A binder for this RNA-binding S4 domain-containing protein, from the Terrabacteria group, must cover a chemically mixed site. A helical stretch presents aromatic rings, a methionine and a lysine, while the surrounding loops offer prolines and polar backbone groups. The problem is to bury the nonpolar surface while giving the polar groups partners.

The target sequence is: MGTETATIRLDQFLKWMGAAQTGGEAKLYIQDGQVEVSGMVETRRGRQLREGDRVNFAGQVFLVPPLPH

The starting nanobody is: QVQLQESGGGLVQAGGSLRLSCAASGRISSNYIMGWFRQAPGKEREFVAAIFWSDGYTNYADSVKGRFTISRDNAKNTVYLQMNSLKPEDTAVYYCAALSLTRVGPSEEYWGQGTQVTVSS

Folding the sequences together gives this model.
């Protein structure tokens, strides 16, 4: 059994990938239903993302990169 | 626990350049993302740039792409922000930040004290 990789919160991901400029902006986009995770609208700002998850926002797809383990 | 200290801020003419440094005390490992944020008076703190410590992958805010470059020196535990073609709207307190990713529990953000950058016309 290998060690699982880390996760990152959806709001942090949008902020630290440059898709949203502020945490407040990220919160609004998520809670307004403007963000999809792996094909499903996600309204929880604290959704944990793992390597390989796909985040769709503003016509762009952001692939969650390898995270440390 | 990571402590972050920014330096290199100051007053600069529009069109000029400035390099910010962020020294980390404490252990920085592959589970960190390092970055720069900024806050102008009356505004929320906003993202500027980030670098993944593990592989050096970088992201930038649209407003600074092509003008700012984030980089790192692993041996010195230091992150840099090279700011070129500065504009008055870049005036802000610039904060160094670190996001510590974990396998269990919430990731933690650590913040420096901030360094003032003022760009005069």
């Amino acid at each position: 059994m290998g060690t699982e990789t880390a996760t990152i919160r959806l709001d942090q991901f949008l902020k630290w990938m440059g898709a949203a400029q502020t945490g407040g902006e990220a919160k609004l986009y998520i809670q307004d239903g403007q963000v999809e995770v792996s094909g499903m609208v996600e309204t929880r700002r604290g959704r944990q993302l793992r390597e390989g998850d796909r985040v769709n926002f503003a016509g762009q797809v952001f692939l969650v990169p390898p995270l440390p383990h | 626990q990571v402590q972050l200290q920014e330096s290199g801020g100051g007053l600069v003419q529009a069109g000029g350049s400035l390099r910010l440094s962020c020294a980390a005390s404490g252990r920085i490992s592959s589970n960190y993302i390092m970055g720069w944020f900024r806050q102008a008076p009356g505004k929320e703190r906003e993202f500027v740039a980030a670098i993944f410590w593990s592989d050096g992958y970088t992201n930038y805010a649209d407003s600074v792409k092509g003008r700012f470059t984030i980089s790192r020196d692993n041996a010195k535990n230091t992150v840099y922000l090279q700011m070129n073609s500065l504009k008055p709207e870049d005036t802000a307190v610039y904060y160094c930040a670190a996001l510590s990713l974990t396998r269990v529990g919430p990731s933690e953000e650590y913040w420096g004290q901030g360094t003032q950058v003022t760009v005069s016309s």

Numbering is sequential along each chain, without an antibody scheme. All structures and binding outcomes here are computed, not measured. Each round edits the binder and is compared with the baseline, the best design so far.

## Round 1: Positions 59 and 98

With asparagine 59 to isoleucine in CDR2 and alanine 98 to phenylalanine in CDR3, predicted binding drops sharply. The binder's Asn59 hydrogen-bonds to the backbone of target Trp16 and lies against target Met17, while its Ala98 only grazes Trp16. Isoleucine cannot make that bond, and phenylalanine may not fit, but the variant cannot be placed reliably, so neither explanation is established.

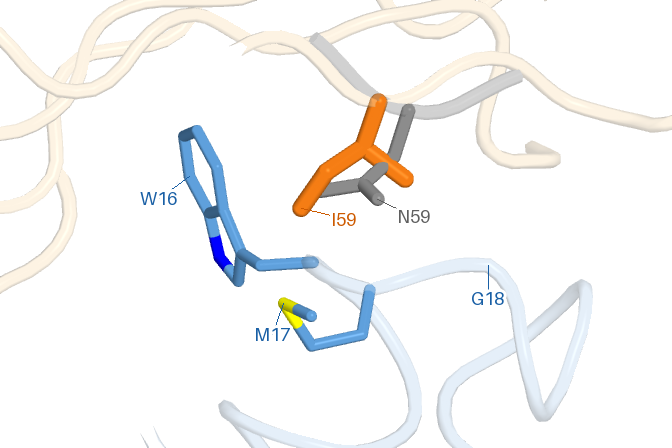
Asparagine 59 to isoleucine beside target Trp16, Met17 and Gly18, with the old side chain gray, the new one orange and target residues blue. The close-ups each come from a single predicted structure, whose polar contacts are dashed; some don't hold up in repeat predictions, and the text doesn't count them.

## Round 2: Positions 31 and 101

Asparagine 31 to aspartate in CDR1 and leucine 101 to isoleucine in CDR3 leave the modelled hold much as it was. Both positions still meet target Pro68, and 101 keeps target Ile8, consistent with replacements of similar size.

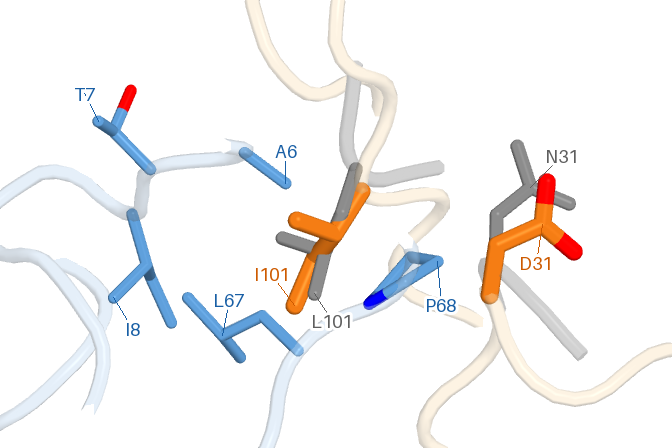
Leucine 101 to isoleucine and asparagine 31 to aspartate, near target Ile8 and Pro68.

## Round 3: Position 97

Computationally, the binder carrying alanine 97 to leucine in CDR3 binds less well than the baseline. Either side chain rests on target Trp16, but a backbone hydrogen bond between framework Phe47 and target Gln21 disappears. The extra bulk probably disturbs how the binder sits around the tryptophan.

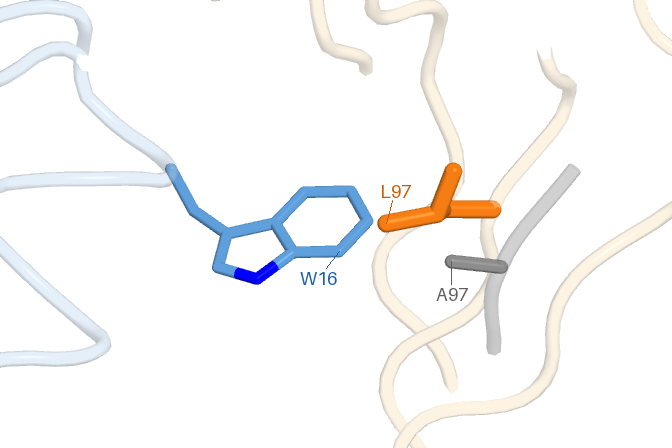
Alanine 97 to leucine beside target Trp16.

## Round 4: Position 104

The edit valine 104 to glycine in CDR3 has no net effect on predicted binding. Valine has no persistent target partner and glycine merely brushes target Glu4, so the side chain appears dispensable.

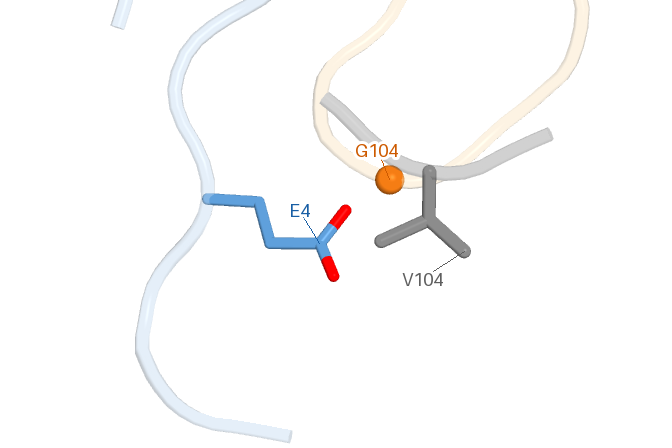
Valine 104 to glycine near target Glu4.

## Round 5: Position 29

Serine 29 to threonine in CDR1 brings essentially no change in predicted affinity. Neither residue engages the target consistently, leaving the added methyl group little to bury.

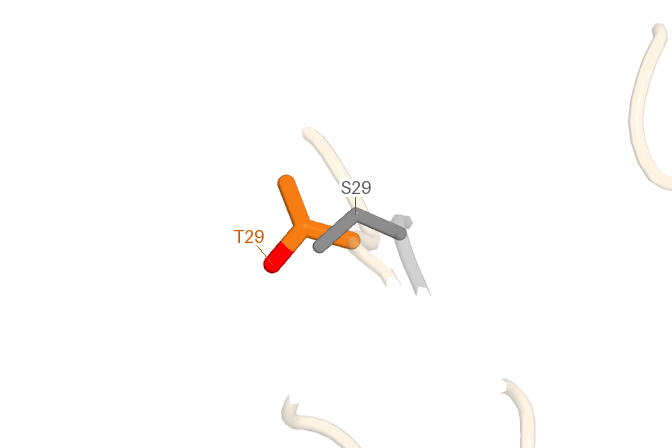
Serine 29 to threonine, with no target residue close enough to draw.

## Round 6: Positions 59 and 109

Asparagine 59 to serine and glutamate 109 to aspartate, the latter in CDR3, destabilize the modelled complex. Ser59 preserves the asparagine's contacts, but Asp109 loses the glutamate's salt bridge to target Lys15 and hydrogen bond to target Trp16. A new bond from binder Ser54 to the backbone of target Pro66 does not compensate. The shorter acid's limited reach is the likelier cause, although it is not tested alone.

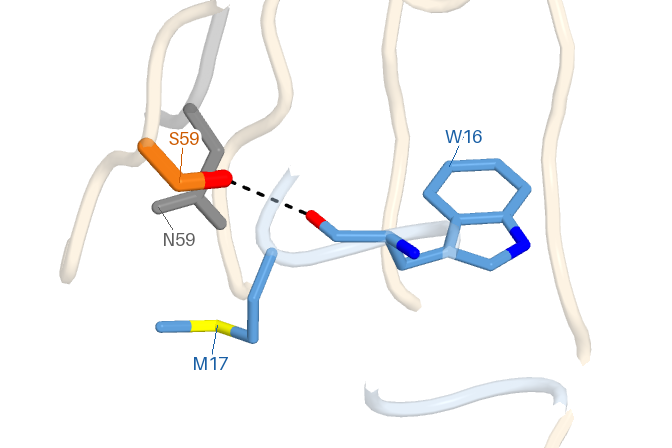
Asparagine 59 to serine beside target Trp16 and Met17.

## Round 7: Positions 30 and 100

Given serine 30 to aspartate in CDR1 and serine 100 to arginine in CDR3, predicted binding stays level. Position 30 still only skims target Pro68 and position 100 remains unengaged, so neither new charge finds a partner.

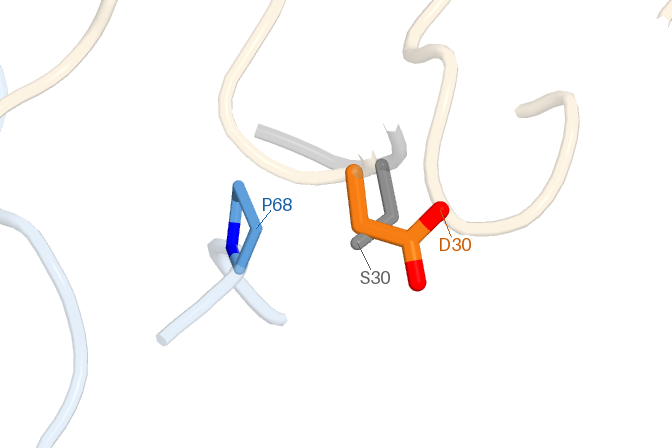
Serine 30 to aspartate near target Pro68.

## Round 8: Positions 52 and 107

Phenylalanine 52 to tryptophan in CDR2 and serine 107 to glycine in CDR3 make the modelled hold much tighter, and this design becomes the baseline. The larger ring keeps target Met17 and Pro65 and also reaches Phe13 and Leu67. Ser107 bonded to the backbone of target Thr7, whereas Gly107 bonds through its own backbone to target Gln12.

The binder's Arg103 gives up target His69 for a backbone bond to Thr7, its Pro106 meets target Arg9, and its Glu109 now also presses against Trp16, although the backbone-to-backbone bond from Phe47 to target Gln21 is lost. Broader nonpolar burial and a more adaptable CDR3 are both plausible contributors.

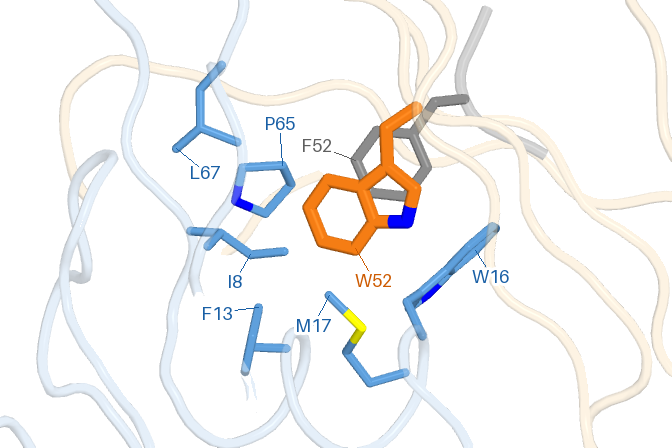
Phenylalanine 52 to tryptophan among target Phe13, Met17, Pro65 and Leu67.

## Round 9: Position 102

In the calculations, the binder with threonine 102 to arginine in CDR3 binds comparably to the baseline. The hydrogen bond to target Thr7 joins backbone to backbone, which presumably explains why it survives so different a side chain.

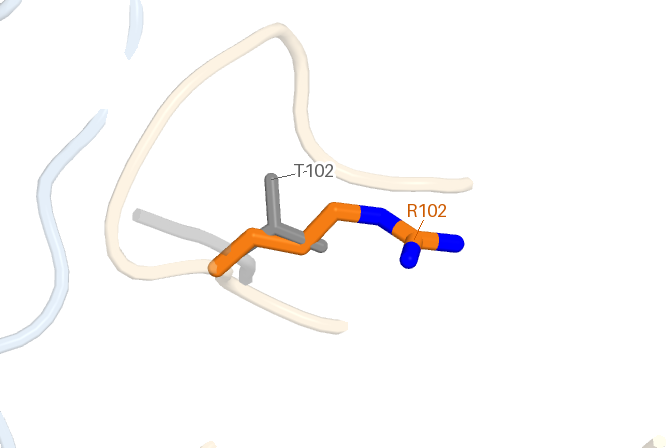
Threonine 102 to arginine, with no target residue drawn.

## Round 10: Positions 54 and 55

What follows from serine 54 to glycine and aspartate 55 to serine, both in CDR2, is enhanced predicted binding, and both edits carry forward. Each original residue only grazed target Pro66. Now Gly54 has no lasting contact, while Ser55 settles against the proline. Shedding a charge beside a nonpolar ring may help, as may a more flexible turn.

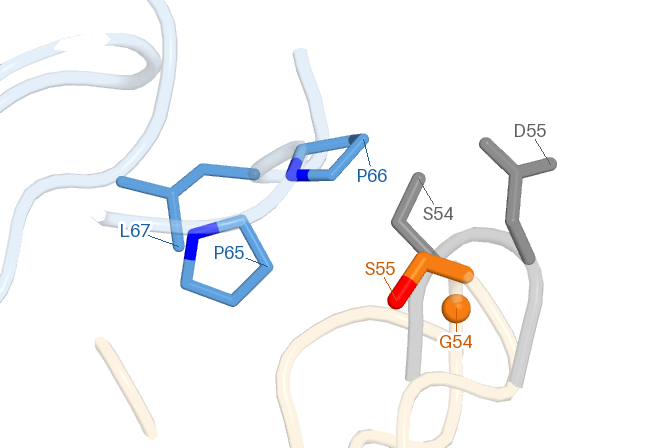
Serine 54 to glycine and aspartate 55 to serine, near target Pro65, Pro66 and Leu67.

## Round 11: Positions 30 and 99

Serine 30 to leucine and leucine 99 to phenylalanine, the latter in CDR3, give a loss in predicted affinity. Leu30 remains marginal to target Pro68, and Phe99 retains the leucine's target partners Ile8, Gln12 and Trp16. Despite some added packing elsewhere, binder Arg103, Pro106 and Gly107 lose their links to target Thr7, Arg9 and Gln12. The ring may be displacing CDR3.

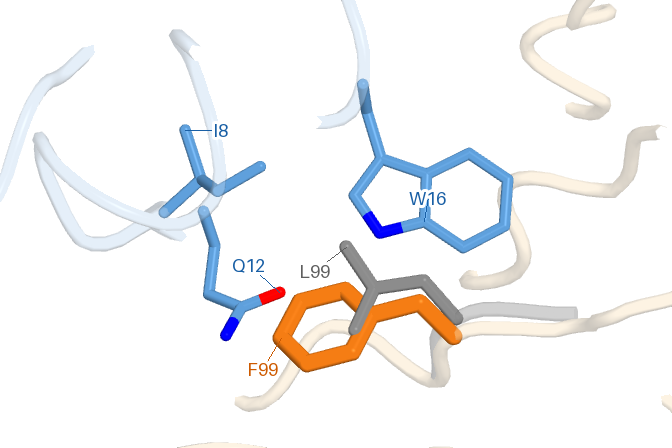
Leucine 99 to phenylalanine among target Ile8, Gln12 and Trp16.

## Round 12: Positions 30 and 52

Serine 30 to aspartate and tryptophan 52 to phenylalanine leave the modelled complex about as stable as the baseline, which is kept. Asp30 lies closer against target Pro68. Phe52 keeps target Met17, Pro65 and Leu67 but misses Phe13, and binder Asn59 loses its bond to Trp16. Unless the aspartate offsets a loss, the tryptophan is not essential here and should not receive sole credit for round 8.

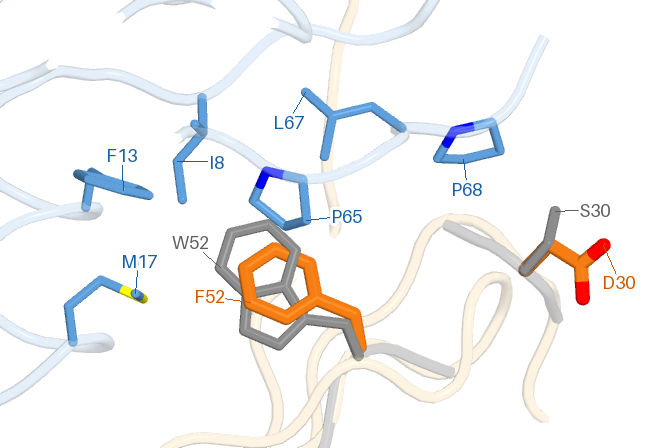
Tryptophan 52 to phenylalanine and serine 30 to aspartate, with target Phe13, Met17, Pro65, Leu67 and Pro68.

## Round 13: Positions 101 and 107

With leucine 101 to alanine and glycine 107 to threonine, predicted binding falls steeply. Ala101 gives up target Ile8 and only brushes target Ala6, while Thr107 bonds to the backbone of target Thr7 instead of to Gln12. The whole binder shifts, gaining framework hydrogen bonds to target Thr22 and Gln21 but losing contacts with Met17 and Pro66. Lost nonpolar packing, a stiffer loop or both could be responsible.

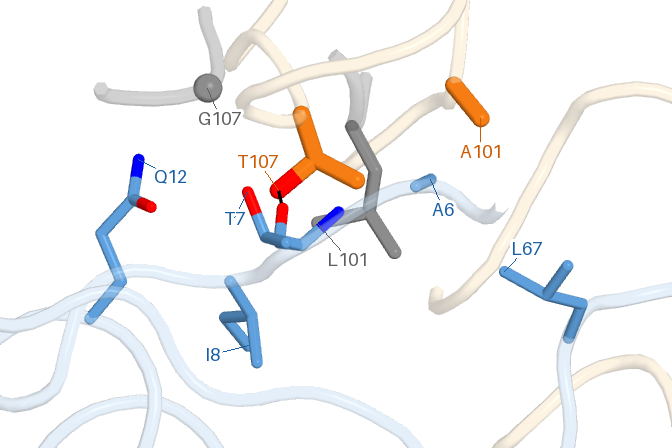
Leucine 101 to alanine and glycine 107 to threonine, near target Ala6, Thr7, Ile8 and Gln12.

## Round 14: Position 33

Isoleucine 33 to valine in CDR1 tightens the modelled hold and is carried forward. Valine still rests on target Trp16. The binder's Trp52 now reaches target Ile8, its Leu101 meets Pro68, and its Arg103 bonds to the backbone of Glu4, although its Tyr57 leaves Met17. Removing a single carbon seems to let the surrounding loops seat better.

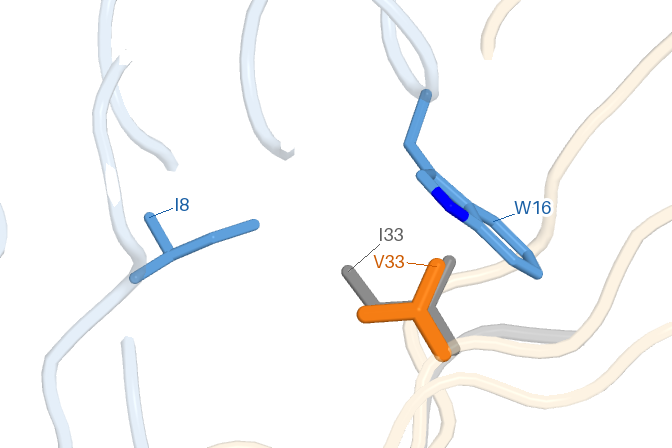
Isoleucine 33 to valine beside target Ile8 and Trp16.

## Round 15: Positions 34 and 35

Computationally, the binder carrying methionine 34 to isoleucine and glycine 35 to phenylalanine in CDR1 binds far less well than the baseline. Both original residues lie at the fringe of target Trp16, and the variant has no dependable binding arrangement. A ring replacing glycine may fill the space the tryptophan needs, but the cause remains uncertain.

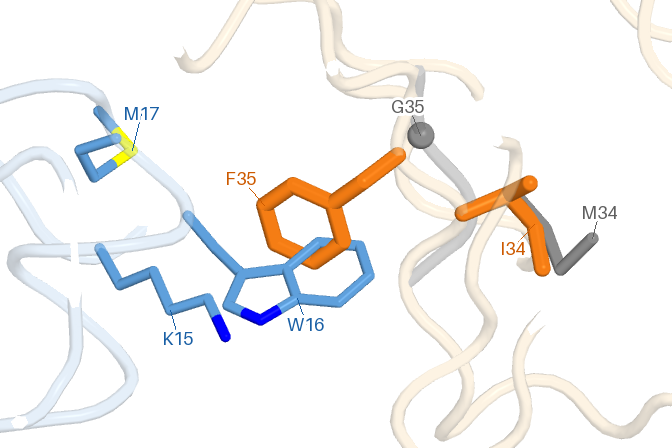
Methionine 34 to isoleucine and glycine 35 to phenylalanine, laid onto the earlier pose beside target Lys15, Trp16 and Met17.

## Round 16: Positions 54 and 102

Glycine 54 to tyrosine and threonine 102 to arginine have no net effect on predicted binding, so neither is kept. Unlike glycine, Tyr54 covers target Pro66, Leu67 and Pro68, while Arg102 preserves the backbone bonding to target Thr7. Binder Tyr57 regains Met17, but Leu101 loses Pro68, so the changes may cancel.

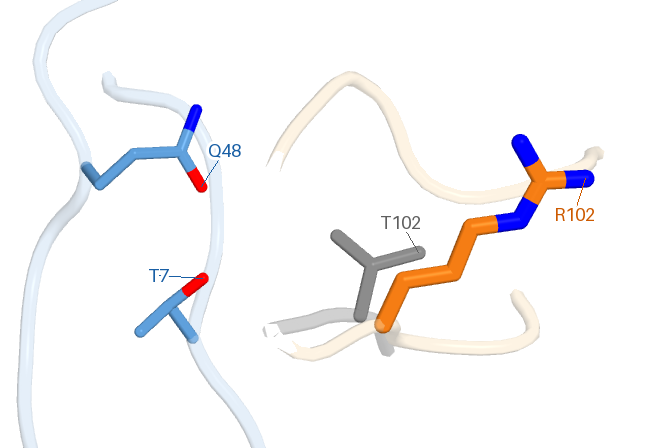
Threonine 102 to arginine near target Thr7 and Gln48.

## What the target asks of a binder

The best design is that of round 14, predicted with a confident interface to bind far better than the start. It carries Val33, Trp52, Gly54, Ser55 and Gly107.

Its sequence is: QVQLQESGGGLVQAGGSLRLSCAASGRISSNYVMGWFRQAPGKEREFVAAIWWGSGYTNYADSVKGRFTISRDNAKNTVYLQMNSLKPEDTAVYYCAALSLTRVGPGEEYWGQGTQVTVSS

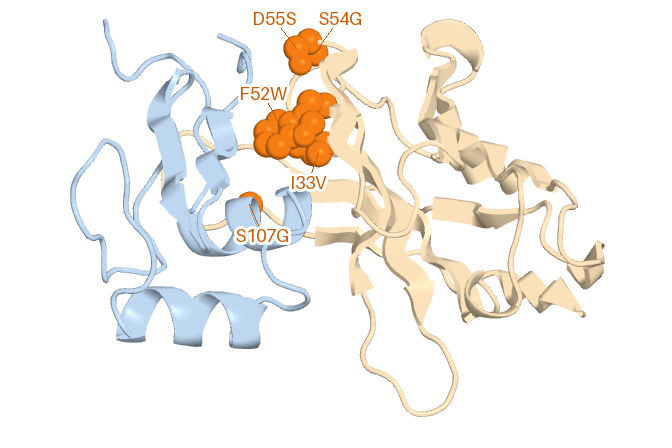
The final complex, target pale blue and binder pale orange, with side chains that differ from the start as orange spheres.

The predictions favor a close but uncrowded pocket for target Trp16, lined by binder Val33, Ala97 and Leu99 and the framework rings Phe37 and Phe47. They favor an aromatic residue at 52 over target Met17, Pro65 and Leu67, and leucine or isoleucine at 101 against target Ile8. The preferred polar groups are glutamate at 109, long enough to reach target Lys15 and Trp16, and probably a small hydrogen-bonding residue at 59. Glycine at 107 and the Gly54–Ser55 pair suit the loops, though each was gained through paired edits. Position 102 contributes through its backbone, while 29, 100 and 104 tolerate the replacements tried.

The predictions chiefly disfavor added bulk around target Trp16, most clearly at binder position 97 and possibly at 35, 98 and 99. Shortening the acid at 109, or trimming 101 while enlarging 107, also appears best avoided.